Engineer: The target is a histidine phosphatase family protein from Lactobacillaceae: MIHFYLVRHGQTRLNRSRRLQGTTNSPLTKKGIRMAKRLGKELENIRFEAVYTSDLQRTQETARYILAENKQGYPPIYSDPDLRELSFGKFEEANNFTMVPTALRTLGLRKILRAFANEEHVSELTELFRTMDGEEEIETSVHLEQRFTRALKTIACEYEGKDCNILIVTHGLILSNFLESLNGDVPLFLVDNSRASRVDYADGKFEIIYINQLKQEENRA

The starting minibinder is: MKLTDEEIEEIAEEFKEAQEYRGKNYSLEEIVDEILESHKDKPKKVTKEDVIAVMFDVAFVER

The predicted pose of the binder on its target:
């Protein structure tokens, strides 16, 4: 059984500025570093067989800060572009409060509110960006889910027959979209920076153990 | 009008609390209107656009 520990990277300068950050990178803030170290201390007694990040620097930096606090060793770190965040296309670095007039003009209030009310709100909100982009650059929520699922299944094959822990450091929207695709109860606010979700994998099936928590599940075992 | 981080967080918490009623028979327009009403007497005018911007921030960008 593979135990995936799924973590959103630490706070970045673009996050702090309330700007959309997909494939555009920015450095971790001091708060982002501090929270990554805190998560590392909370995970300090977990032996990770390996760590996988996206190929974006903010996930690689976060992984290094988490692992620096680990008492069980420093496993190899691999990068996988299939773990990347959604590209927001022309909305990269857009401020949320300057983007809203365009969203209202393009989509209308009713369509925006229906997406937020949907049980698959992460998927629906992702598709709103595609509509505003004119479907030019932004990938579908289905493709976003499929590449993340493919990445995890590929990793699971490398450790077939082992009972081990794998740390995945990835991004907010892609992780929330994946958890929603597993019928996870994902709140409208995305999974938090520098908190862990756990998904176990065996026999071709994923099982959500917890979302957006710290090691509470291990304390119950 | 530009909201402070504190005003943004307050509106975000009001929206998150209202979200608990997902599955009840009422609309998100009513939630937005309730939030606007609760901020009616504050020094800064909160607009419908401000509430929608906070909803996007909560969904995609809030840290």

Analyst: All structures and binding outcomes here are computed predictions, not measurements.

Engineer: What does V61→F do in the binder's third helix?

Analyst: It is predicted to leave binding about the same. Valine rests against the target's R18 and N96, and the larger ring also reaches R19 and L20. There seems to be room for bulk but little reward, so the starting design remains the current lead.

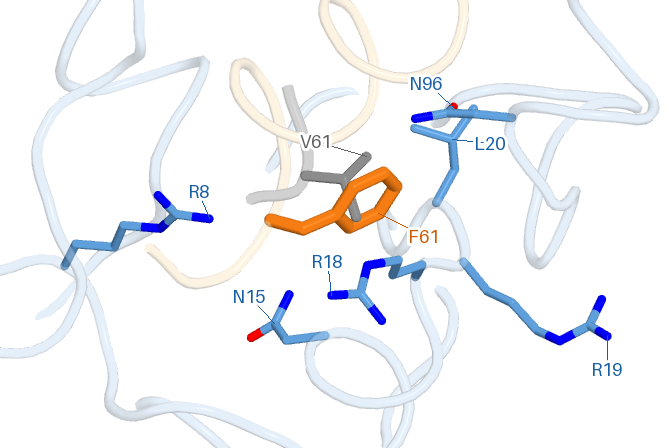
Binder mutation V61→F, old side chain gray and new orange, with target R18, R19, L20 and N96 in blue. Dashes in these pictures mark polar contacts in a single prediction; the description keeps to bonds found in a majority of the models.

Engineer: How about L28→V in helix 2 with V54→I in helix 3?

Analyst: Predicted binding hardly changes. The shorter residue 28 keeps target F116 and A117 but loses L113, while residue 54 still meets target F97. Both swaps preserve hydrophobic character, which may be why they are tolerated. Neither is kept.

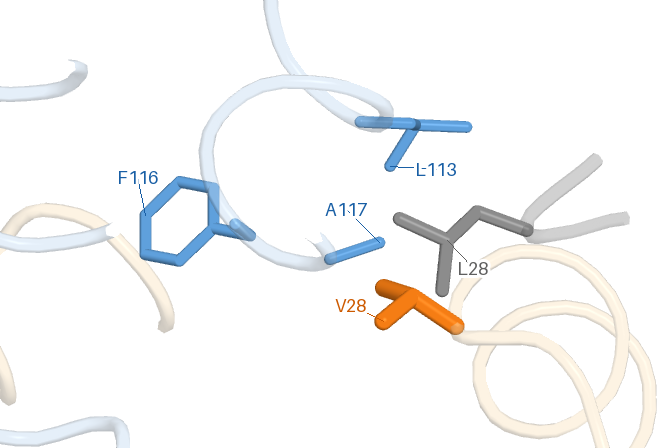
Binder L28→V beside target L113, F116 and A117.

Engineer: And F60→K, in helix 3?

Analyst: That is predicted to weaken binding. Phenylalanine sits among target L125, F129 and L173, a greasy patch where burying a charge is probably costly. This candidate cannot be placed reliably on the target, so its contacts are unknown.

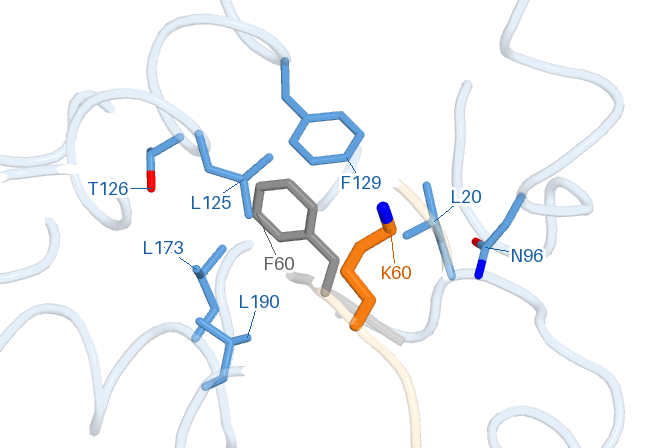
Binder F60→K with target L125, F129 and L173.

Engineer: What happens with Q19→I in helix 1?

Analyst: Binding is expected to stay much the same. Isoleucine touches target L188 as glutamine does, while the binder's F15 loses its contact there. Simply making position 19 hydrophobic appears insufficient.

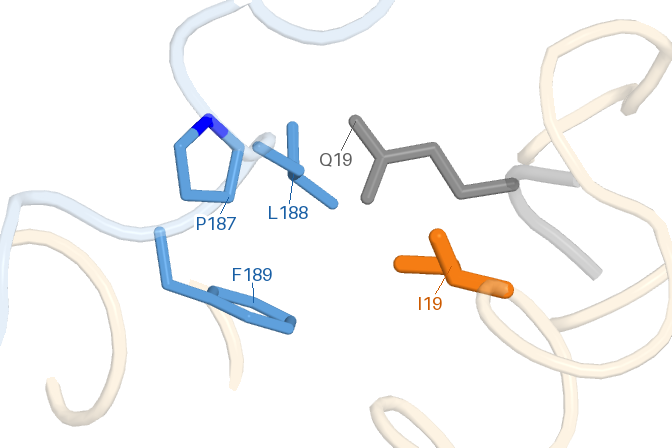
Binder Q19→I near target P187, L188 and F189.

Engineer: And Q19→Y at the same position?

Analyst: This mutation is predicted to strengthen binding. Tyrosine also lies against target L188, and the new contacts arise elsewhere: binder I52 meets target I112, and binder M55 and A59 meet target F189. The broad ring may help seat the binder against this hydrophobic surface. This candidate becomes the current lead.

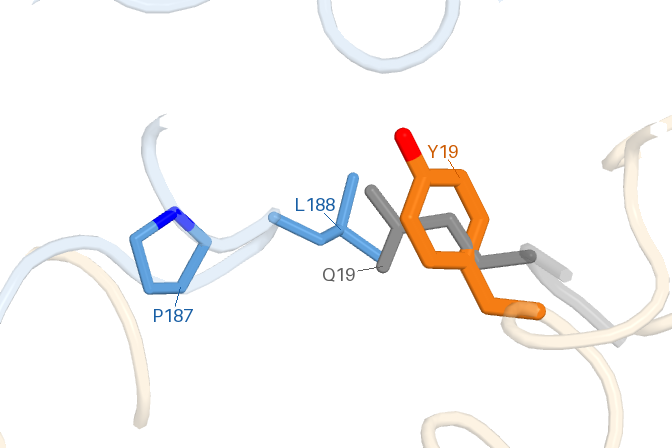
Binder Q19→Y beside target P187 and L188.

Engineer: With Y19 carried forward, what does F56→Y do in helix 3?

Analyst: It is predicted to weaken binding. The ring keeps target I112, F116 and F129 and trades M99 for N96, but binder I52 and M55 lose some hydrophobic contacts. The added hydroxyl may suit these largely nonpolar surroundings poorly, disturbing neighboring packing.

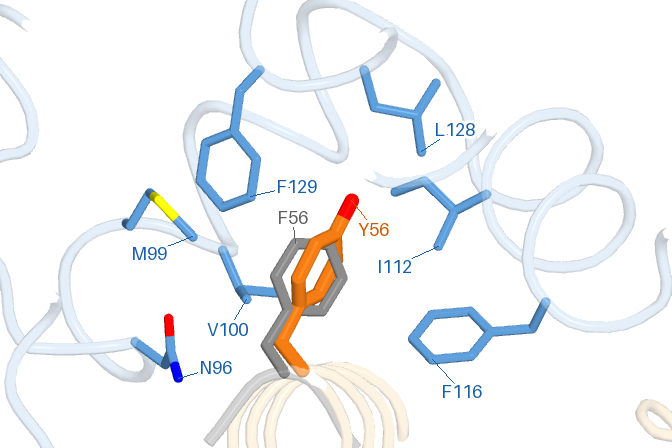
Binder F56→Y among target N96, M99, I112, F116 and F129.

Engineer: What about L28→F in helix 2?

Analyst: The prediction is essentially unchanged binding. Leucine touches target F116 and A117 in the current lead, and phenylalanine adds L113 and L188. However, binder F15 and K16 both lose target F189, possibly cancelling the gain. Leucine stays.

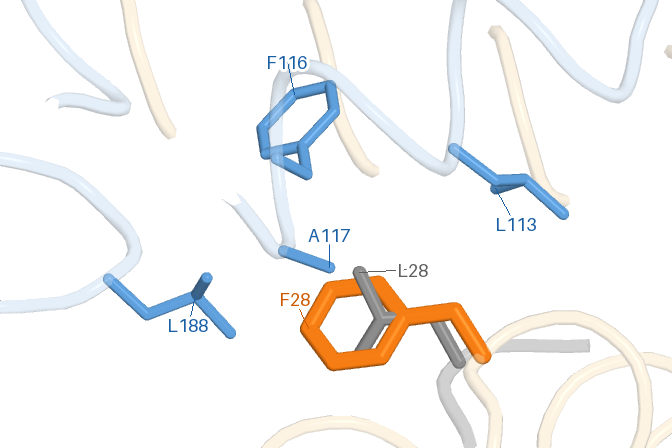
Binder L28→F with target L113, F116, A117 and L188.

Engineer: Suppose K2→H, in the binder's opening loop, comes with F60→R?

Analyst: Together they are predicted to weaken binding, and the binder's placement becomes uncertain. K2 has no consistent target partner, whereas F60 nestles among target L20, F88, L125, F129, L173 and L190. As with lysine, charge at 60 is the likely problem, though the two mutations are not separated here.

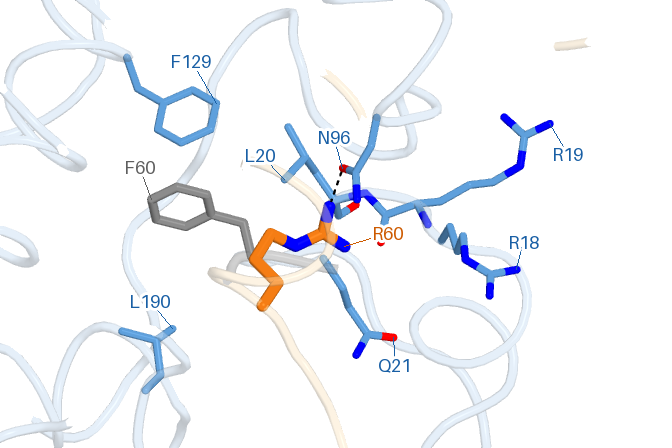
Binder F60→R near target L20, F129 and L190.

Engineer: How does D57→H fare in helix 3?

Analyst: Weaker binding is predicted. Aspartate hydrogen-bonds to target N96; histidine gives up that bond and leans on target R18. Binder M55 also loses target F189. A small, acidic side chain plausibly fits better beside an amide and an arginine.

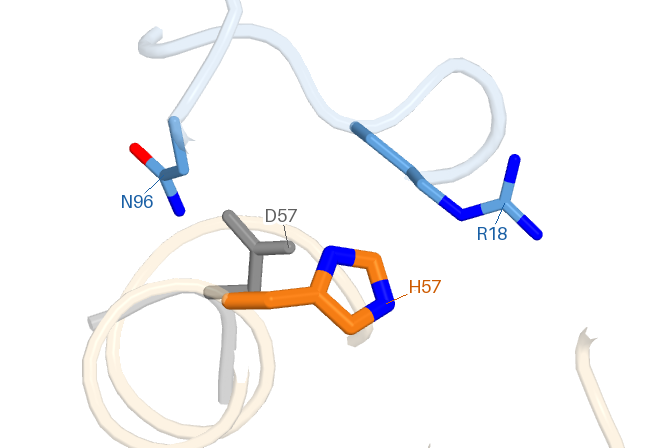
Binder D57→H with target R18 and N96.

Engineer: What about E29→P in helix 2 plus I52→M in helix 3?

Analyst: The pair is predicted to weaken binding greatly. In the current lead, E29 touches target L113, and I52 meets target V100, L109, I112 and L113. The candidate has no trustworthy bound arrangement. Proline may disrupt the helix, or methionine may fit badly, but neither can be singled out.

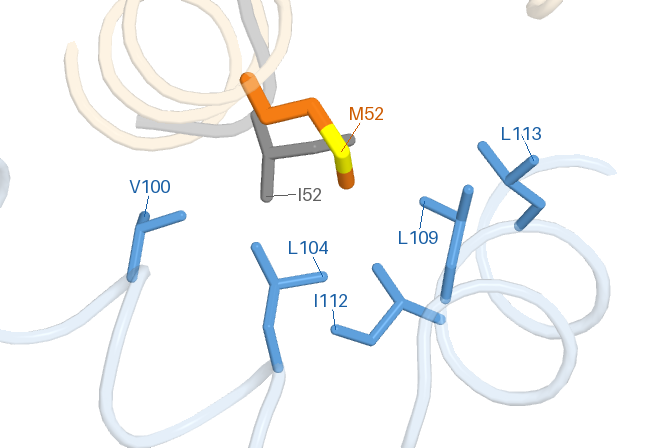
Binder I52→M among target V100, L109, I112 and L113.

Engineer: And I52→V alone?

Analyst: Predicted binding holds about level. Valine keeps target V100 and I112, gains L104 and loses L109 and L113, while binder K48 picks up target L109. A smaller branched side chain seems adequate, but the current lead stands.

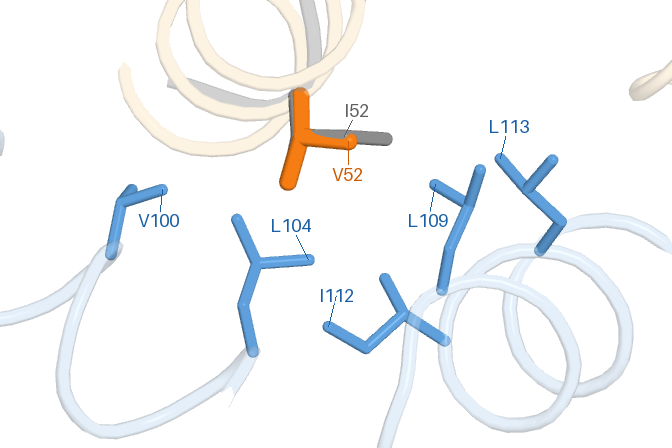
Binder I52→V among target V100, L104, L109 and I112.

Engineer: What does L28→M do in helix 2?

Analyst: It is predicted to strengthen binding greatly. Methionine retains target F116 and A117 and adds L113. Binder Y19 now hydrogen-bonds to the backbone of target F116, and binder F15 and K48 gain contacts, although F15 and I52 lose others. Phenylalanine also reaches target L113, so that contact alone cannot explain the result. Perhaps a flexible, unbranched chain lets its neighbors settle better. M28 joins Y19 in the current lead.

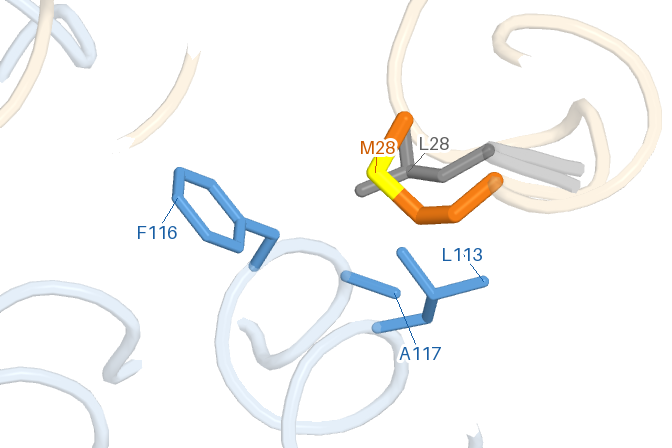
Binder L28→M beside target L113, F116 and A117.

Engineer: How about V61→N in helix 3?

Analyst: That mutation is predicted to weaken binding. Valine contacts target N15, R18, R19 and L20; asparagine keeps only R18 and adds a hydrogen bond to target N96. Even with a new salt bridge from binder D57 to target R18, the polar gains apparently fail to repay the lost packing.

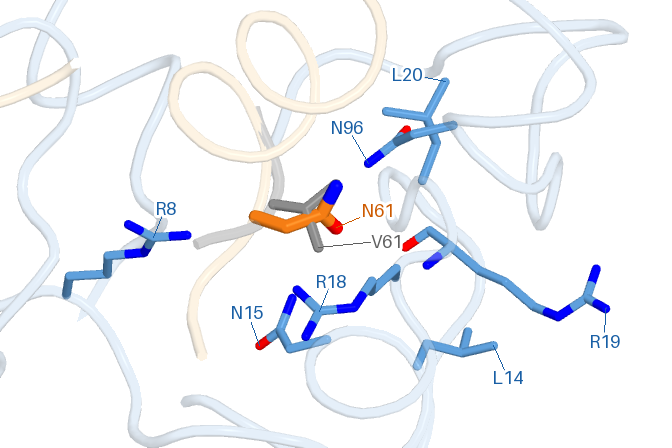
Binder V61→N with target N15, R18, R19, L20 and N96.

Engineer: What happens with D57→T and F60→L, both in helix 3?

Analyst: Much weaker binding is predicted. Threonine preserves the contact with target R18 and the hydrogen bond to N96, but lacks the charge. Leucine keeps target F129 and gains L20 while losing F88, L125 and L173. Binder Y19's hydrogen bond disappears too. Either mutation, or both, could be responsible.

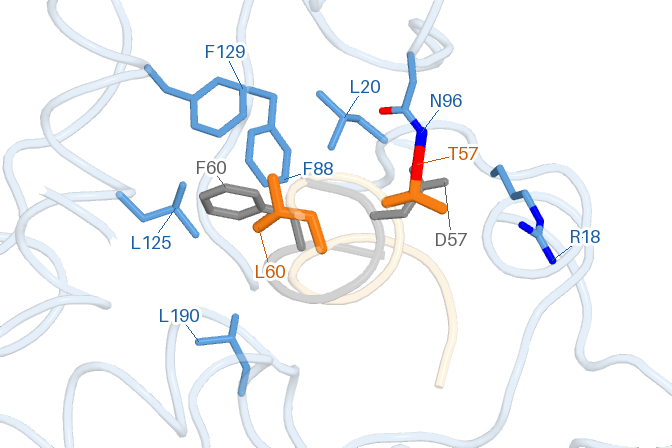
Binder D57→T and F60→L with target R18, L20, F88, N96, L125 and F129.

Engineer: And E49→S with F60→I, in the same helix?

Analyst: This candidate is predicted to strengthen binding. Glutamate lies against target P101 and L104, which serine only grazes. Isoleucine loses target L173 but holds F88, L125 and F129, suggesting that this patch does not require a ring. Binder Y19 and E20 gain target F189, and the backbone of binder E62 hydrogen-bonds to target N193, while binder F15 and Y19 lose their links to target F116. The credit cannot be divided, and both mutations enter the current lead.

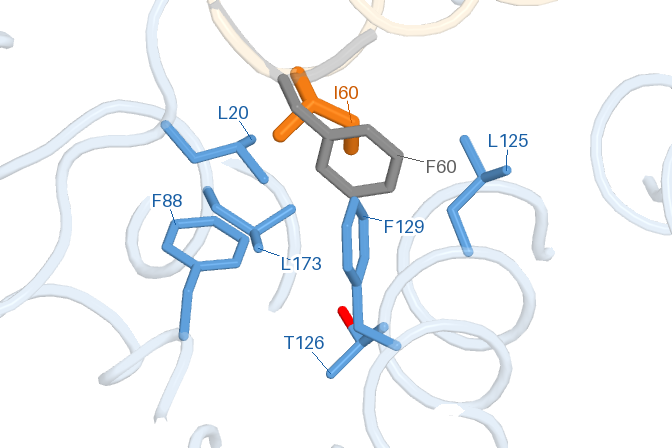
Binder F60→I among target F88, L125, F129 and L173.

Engineer: Which design is best overall?

Analyst: The one carrying Q19→Y, L28→M, E49→S and F60→I. It is predicted to bind far more strongly than the start, with a confidently modelled interface: MKLTDEEIEEIAEEFKEAYEYRGKNYSMEEIVDEILESHKDKPKKVTKSDVIAVMFDVAIVER

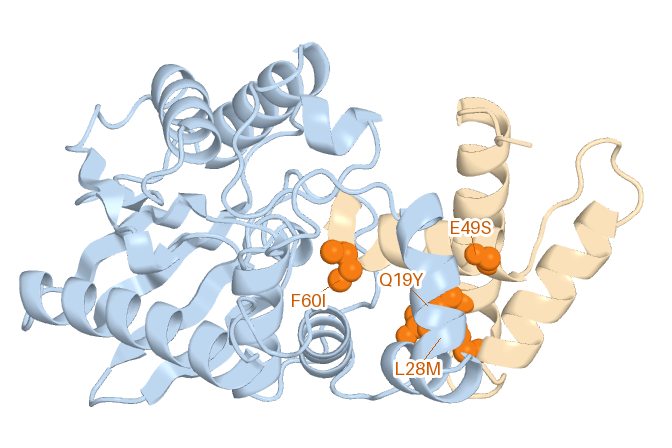
The final complex, with the target pale blue, the binder pale orange and side chains that differ from the start as orange spheres.

Engineer: What does this target want from a binder?

Analyst: The predictions favor a largely hydrophobic face on binder helix 3: isoleucine or valine at 52, phenylalanine at 56, a nonpolar residue at 60 that reaches target F88, L125 and F129, and valine or phenylalanine at 61. Aspartate at 57 supplies a polar link to target N96 beside R18. From the other helices, they favor tyrosine at 19 against target L188 and F189, and methionine at 28 against target L113, F116 and A117.

They disfavor positive charge at binder position 60, tyrosine at 56, histidine at 57 and asparagine at 61, along with the pairs P29 with M52 and T57 with L60. Extra bulk alone, as with phenylalanine at 28 or 61, brings no predicted benefit.